# A nanobody against a Paenibacillaceae tail terminator

The nanobody covers a patch near the N-terminus of the tail terminator from Paenibacillaceae. This surface runs from the end of a helix through a turn, along a short hydrophobic strand and into a loop rich in glycine and proline. All structures and effects below come from a structural model, so they are plausible predictions that no experiment has checked.

Target sequence: MDMTAAVAALLREEYPECVVLTGEPGAGGSTPKPFIELRELSGSRQSMLGRRYRRQALLVLRYVPAEAPSPTPENAVSGMTDRLYSLMVSVALPGGGLLKGSGMSHERVDGTLLFKWGAAYDGIEVGQEPPLMRSLQEEVVTNG

Starting nanobody: EVQLVESGGGLVQAGGSLRLSCVASGIISSDSRMAWYRQPPGNERDWVATIEGGSTAYADSVKGRFTVSRDNAKNTLYLQMNSLEPEDTATYYCWDQEHRIWGQGTLVTVSS

A model of the two together, with the target as the first chain:
Amino acid sequence: MDMTAAVAALLREEYPECVVLTGEPGAGGSTPKPFIELRELSGSRQSMLGRRYRRQALLVLRYVPAEAPSPTPENAVSGMTDRLYSLMVSVALPGGGLLKGSGMSHERVDGTLLFKWGAAYDGIEVGQEPPLMRSLQEEVVTNG
Amino acid sequence: EVQLVESGGGLVQAGGSLRLSCVASGIISSDSRMAWYRQPPGNERDWVATIEGGSTAYADSVKGRFTVSRDNAKNTLYLQMNSLEPEDTATYYCWDQEHRIWGQGTLVTVSS
């Protein structure tokens, strides 16, 4: 499952006026404002008992507001900040289930918003059956 | 290499209608996000309407007057503009999210 794709889909549905970009910025003409650049800043995968693993990722959302008098860019950034903290608490996966957000923080840089969002999920390695009796599954830690 | 070409702009009196077309020169996925923007003289480009996978959304200033639609067989995005107002005067641009490209624009002038 691609966490970046799931977050991008959510943002596109919630903010139809906002272009949501994943991957490297294009070299061509300007992206229409407002826009969000979304990328995975870091990630890890740790093996756990019984072929279980934990995947963690930290995403960065860079929001560039429209240059309009109402709302002003600064007010647009403030509004988006509040919305993202609320919206990103949980993110629906395409196949069902939810990713709980963790470690959310923000900065304002030159009239733009940088919003960091972390999530973790546990998975099972494909290819072999689990042991005959599963040990108690460790509690999933989804908050940073 | 995909290119977008807008057409259908022109001079129209207030209260009139125009239909804009945006033809893609290459394949664009049927579920991809496409949008219309407009740039009034001397101003920034403003979002007008978006279509993605059958869902549509509109800026408040055009709701009820403008309709975005898409003919995937013709690789064409449309914008039907009704009850046009002088404030709708702008160059209208098509945007394709999949390829991150703009068209060259088509000018709409609404006289009072």

Residues are numbered sequentially along each chain, not by an antibody scheme. At the start, the binder's Arg33, Trp47, Thr50 and Ala57 gather around the target's Pro16. Binder Trp95, Gln97 and Arg100 follow the target strand from Val19 to the adjoining Thr22, while binder Tyr37, Trp95 and Trp102 meet target Pro32. Each variant is built on the current lead and compared with it.

## The Pro16 turn and the adjoining strand

With A57V, in CDR2, predicted affinity is lower. Binder Ala57 rests against target Pro16, and with valine there the model cannot place the nanobody reliably. The branched side chain may be too bulky for a spot that a methyl group already fills.

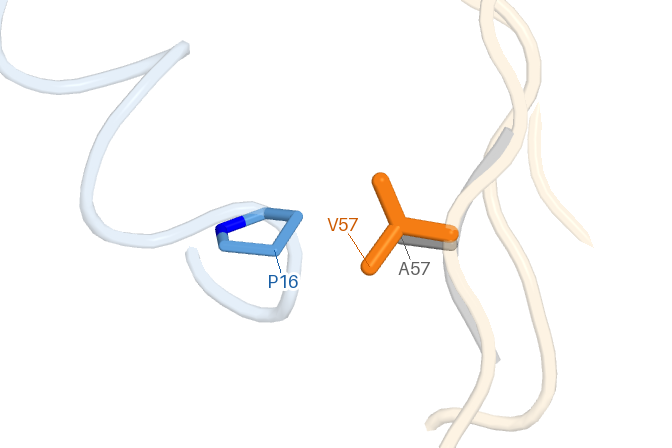
A57V beside target Pro16, with the old side chain in gray, the new one in orange and target residues in blue. In every panel, a dashed line is a polar contact in that particular model; the text follows the consensus of the predictions, so the two can differ.

The CDR1 swap R33K is expected to hurt binding. Binder Arg33 hydrogen-bonds to the backbone of target Arg12 and Pro16 and leans on the proline, whereas the lysine variant has no dependable binding geometry. Lysine keeps the charge, so the loss probably reflects its shorter reach and lack of a broad guanidinium group.

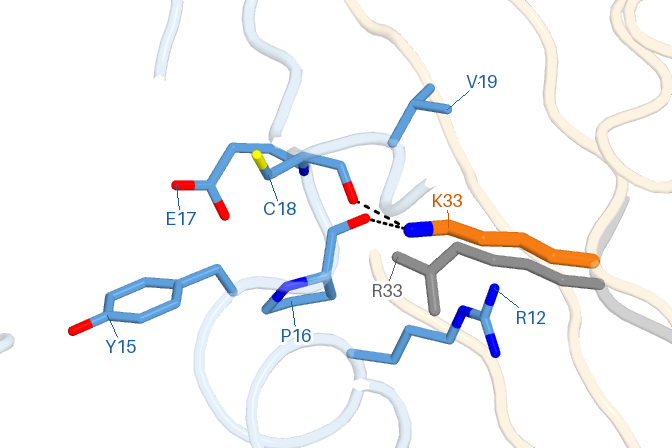
R33K with target Arg12 and the stretch from Tyr15 to Val19.

Together, T50I in CDR2 and W95Y and Q97L in CDR3 are predicted to impair binding severely. In the lead, binder Thr50 and Gln97 hydrogen-bond to the target backbone at Pro16 and Val20, respectively, and Trp95 touches target Val19 and Pro32. The variant's placement is uncertain. It gives up polar groups and shrinks an aromatic ring system at once, so no single swap can be blamed.

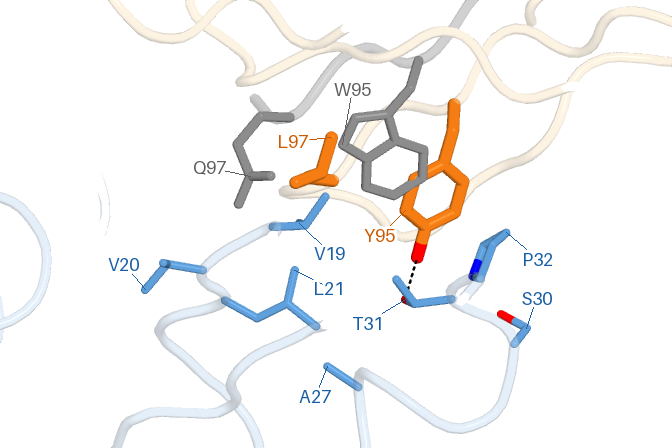
W95Y and Q97L near target Val19 to Leu21, Ala27 and Ser30 to Pro32.

## Around the end of the helix

The E52N variant, altered in CDR2, is predicted to bind more tightly. Both glutamate and asparagine only graze target Arg12. Elsewhere, binder Arg33 and Gln97 gain contact with target Val19 and binder Trp95 with target Thr31, while Arg33 loses its bond to the Arg12 backbone. A small shift in fit may be responsible, since the local contacts do not explain the gain. Asn52 joins the current lead.

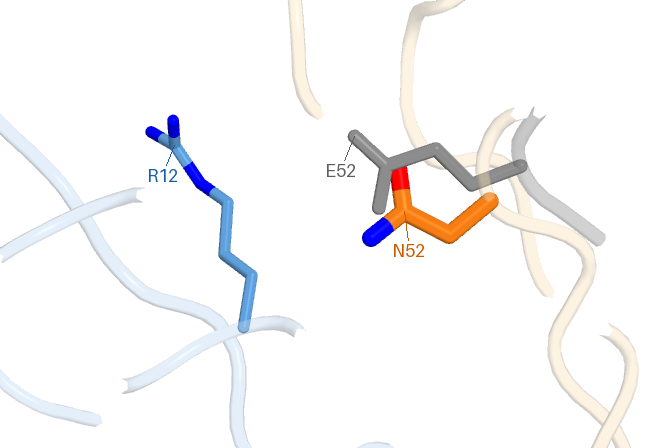
E52N next to target Arg12.

Predicted affinity is much higher with S32A in CDR1, S55D in CDR2 and Q97E in CDR3 combined. Binder position 32 has no lasting contact before or after, and Asp55 brings a negative charge near target Glu13, which Ser55 only brushed. Glu97 keeps the glutamine's contact with target Val19 and its bond to the Val20 backbone, and adds a salt bridge to target Arg12. Binder Arg33 regains the Arg12 backbone and lies against that residue despite their shared charge, while the recent Val19 contact of Arg33 and Thr31 contact of Trp95 disappear.

The salt bridge is an appealing explanation, but this variant alone cannot divide the credit. All three swaps are carried forward.

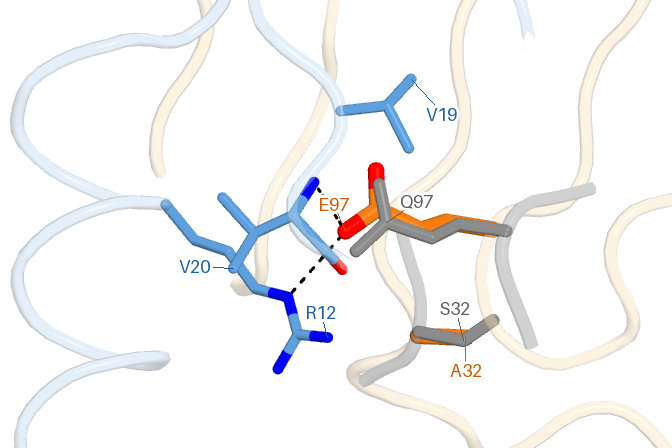
Q97E and S32A with target Arg12, Val19 and Val20.

R33G is expected to hurt badly. In the current lead, binder Arg33 hydrogen-bonds to the backbone of target Arg12, Tyr15, Pro16 and Cys18. Glycine holds none of these, and binder Thr50 also lets go of Pro16, although Trp95 picks up target Thr31. Helix ends and turns often expose carbonyl oxygens, and arginine seems well suited to bridging them.

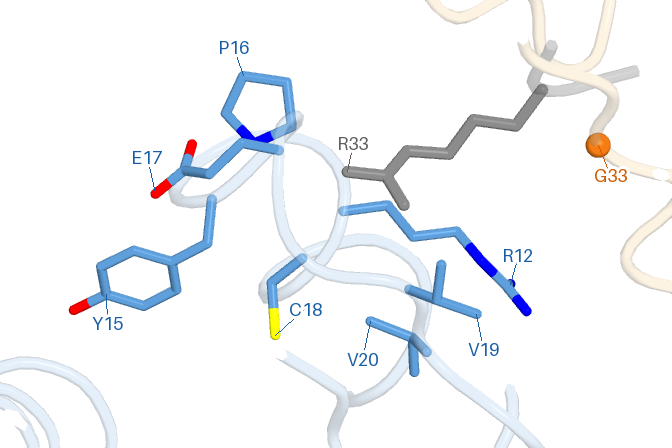
R33G facing target Arg12 and the stretch from Tyr15 to Val20.

On its own, T50I gives far lower predicted affinity. Binder Thr50 both touches target Pro16 and hydrogen-bonds to its backbone, and the isoleucine variant finds no convincing position on the target. Both side chains are branched, so the missing hydroxyl or the added bulk is the likely cause.

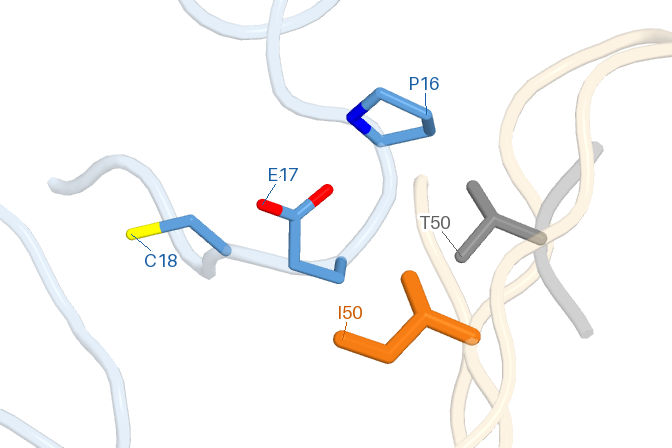
T50I beside target Pro16, Glu17 and Cys18.

## CDR3 and the charged side of the site

The nanobody is predicted to bind much more weakly with E97W. Binder Glu97 links the target's helix and strand by pairing with Arg12, touching Val19 and bonding to the Val20 backbone. With tryptophan, the model settles on no clear complex. The large, neutral indole cannot form the salt bridge and may crowd the strand.

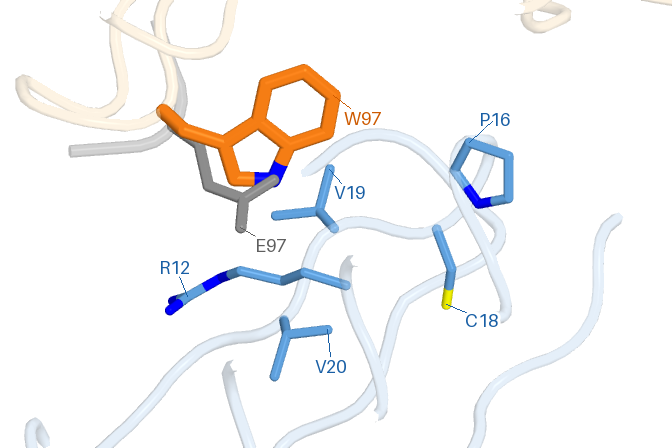
E97W among target Arg12, Pro16, Cys18, Val19 and Val20.

Combining R33W, D55K and E97F is predicted to impair binding greatly. Binder Lys55 turns a like-charge encounter with target Glu13 into a salt bridge, Trp33 rests on target Val19, and Phe97 lies against Val19 and Leu21. However, the backbone bonds from positions 33 and 97 vanish along with the bridge to Arg12, and binder Arg100 loses target Leu21, Thr22 and Pro25. The new contacts apparently cannot replace that polar network, though the individual effects remain unresolved.

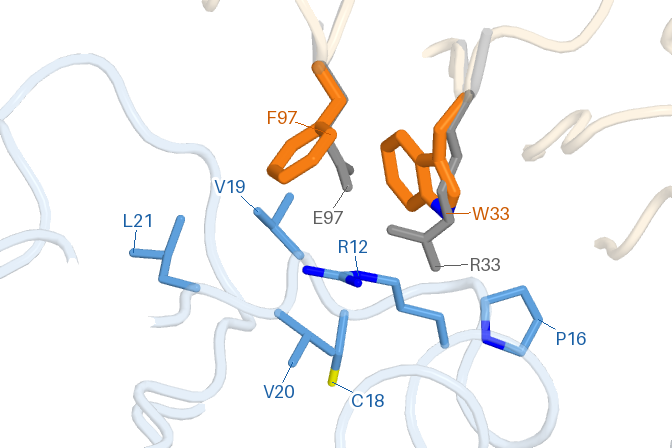
R33W and E97F, with the old binder laid onto the new pose, near target Arg12, Pro16 and Cys18 to Leu21.

Going back to glutamine with E97Q makes predicted affinity much lower. Binder Gln97 still touches target Val19 and bonds to the Val20 backbone, but the salt bridge is gone. Binder Arg33 also loses its bonds to target Arg12 and Tyr15 and its nonpolar contact with Pro16. Because the two side chains are nearly the same shape, this points to the charge. The carboxylate may both hold target Arg12 and make it easier for binder Arg33 to sit beside another arginine.

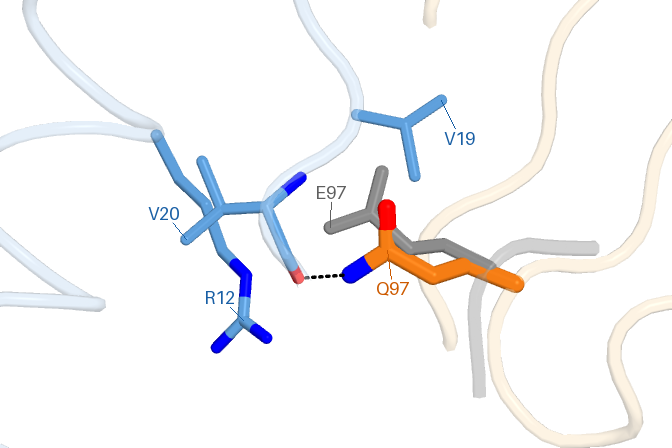
E97Q with target Arg12, Val19 and Val20.

D55T leaves predicted affinity essentially unchanged. Binder Asp55 sits near the like-charged target Glu13, which threonine scarcely reaches. Any repulsion here seems mild, and the aspartate does not appear to be needed for the earlier gain. The current lead keeps Asp55.

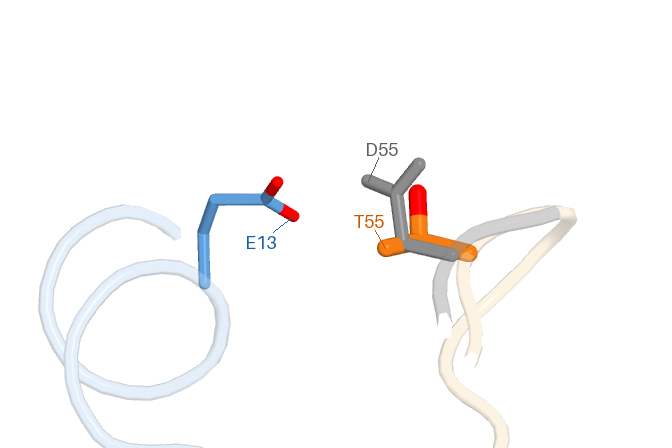
D55T near target Glu13.

## Across the turn, strand and loop

With R33V, the nanobody is predicted to bind more weakly. Valine only skims target Arg12 and cannot make arginine's bonds to the backbone of the turn. Binder Thr50 loses its nonpolar contact with target Pro16, while Trp95 gains target Thr31. The missing hydrogen bonds probably account for the drop, but the contacts do not show why it is smaller than with glycine.

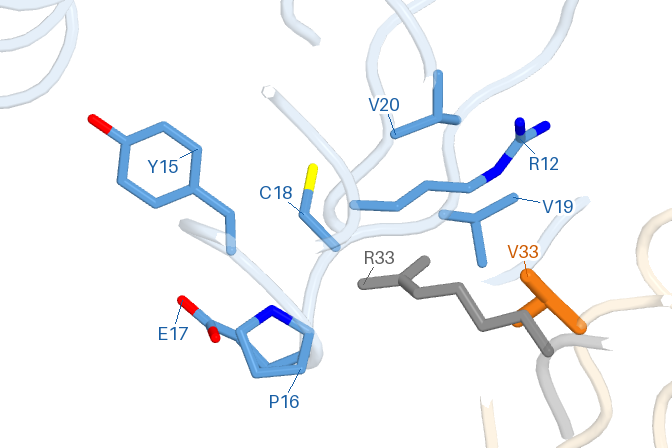
R33V opposite target Arg12 and the stretch from Tyr15 to Val20.

The trio R33Y, T50D and W95F is expected to hurt a great deal. It replaces the binder side chains that bond to the target's Pro16 turn and trims the ring system spanning Val19 and Pro32. No trustworthy arrangement emerges. Aspartate may sit poorly against a backbone carbonyl, but its effect cannot be separated from the others.

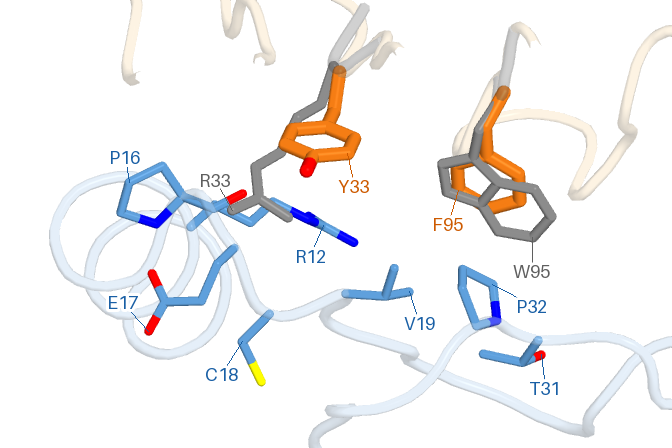
R33Y and W95F, with the variant laid onto the earlier design's pose, near target Arg12, Pro16 to Val19, Thr31 and Pro32.

H99M, in CDR3, is predicted to improve binding. Neither histidine nor methionine stays in contact with the target, and the only change noted at the interface is that binder Arg33 stops leaning on target Pro16. The contacts leave the gain unexplained, although an effect on the shape of CDR3 is possible. Met99 is carried forward.

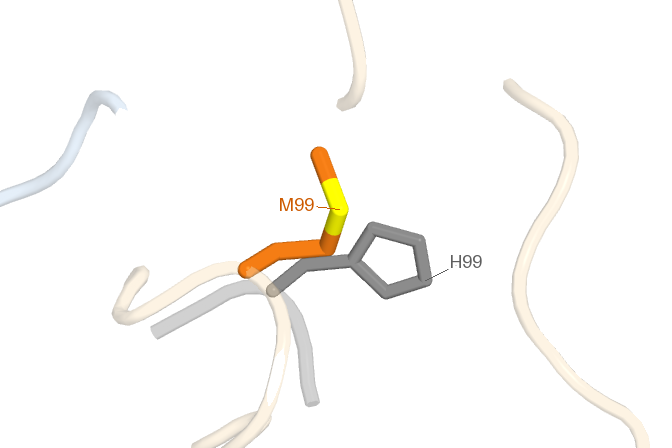
H99M, with no target residue close enough to be drawn.

In this new background, R33K brings much lower predicted affinity. Binder Lys33 touches target Arg12 and Pro16 and bonds to the backbone of Pro16 and Cys18, but misses the bonds that arginine makes to Arg12 and Tyr15. Again, a positive charge alone seems insufficient.

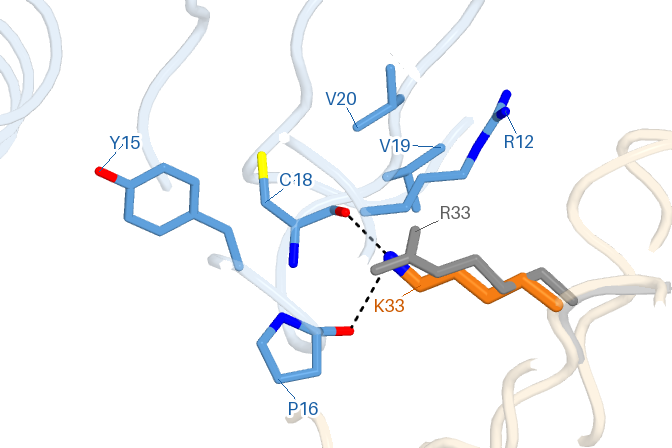
R33K with target Arg12, Tyr15, Pro16 and Cys18 to Val20.

The CDR3 swap I101L is expected to make little difference. Neither isomer engages the target consistently, so rearranging the side chain's branches presumably matters little. The current lead retains Ile101.

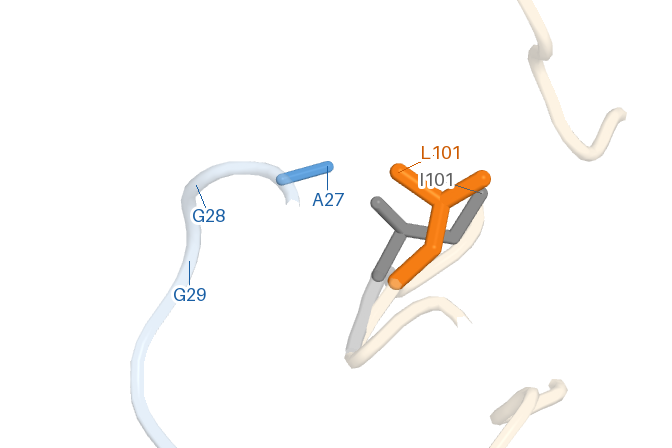
I101L near target Ala27, Gly28 and Gly29.

By itself, W95F is predicted to impair binding. Phenylalanine still reaches target Val19 and Pro32, as binder Trp95 does. However, binder Glu97 loses contact with target Val20, and binder Arg100 loses its bond to the Thr22 backbone. The larger indole may help hold the rest of CDR3 against the strand, and Trp95 stays.

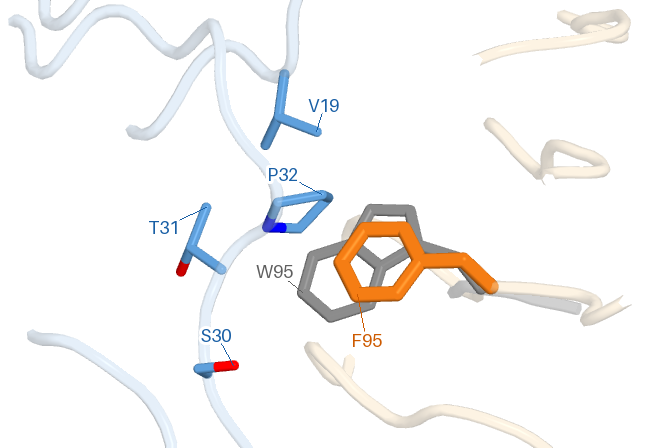
W95F with target Val19 and Ser30 to Pro32.

## What the target wants from a binder

The best design carries S32A, E52N, S55D, Q97E and H99M. Its complex is modelled with confidence, and its predicted affinity is much higher than that of the starting nanobody.

Best design: EVQLVESGGGLVQAGGSLRLSCVASGIISSDARMAWYRQPPGNERDWVATINGGDTAYADSVKGRFTVSRDNAKNTLYLQMNSLEPEDTATYYCWDEEMRIWGQGTLVTVSS

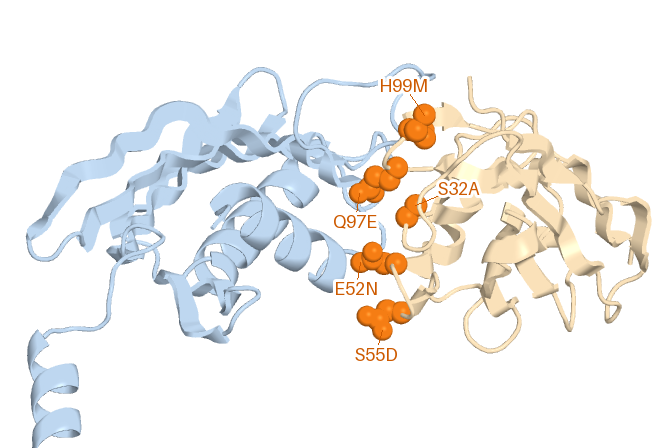
The whole final complex, with the target in pale blue, the binder in pale orange and side chains that differ from the start as orange spheres.

The predictions favor a binder that hydrogen-bonds to the target's exposed backbone and pairs with its Arg12. Arginine at binder position 33 spans the helix end and turn, and glutamate at 97 supplies the salt bridge while lying against target Val19 and Val20. Beside target Pro16, the model prefers a small hydroxyl-bearing threonine at binder position 50 and a compact alanine at 57. Between target Val19 and Pro32, it prefers the full indole of binder Trp95.

Binder Tyr37 and Trp102 at target Pro32, Trp47 at the turn and Arg100 along the strand also contribute contacts, but they are never varied. Asn52 and Met99 are favored for unclear reasons, and positions 55 and 101 tolerate the single swaps tried.

The predictions argue against replacing Arg33, even with lysine, neutralizing Glu97, shrinking Trp95 or putting larger hydrophobic side chains at binder positions 50 and 57.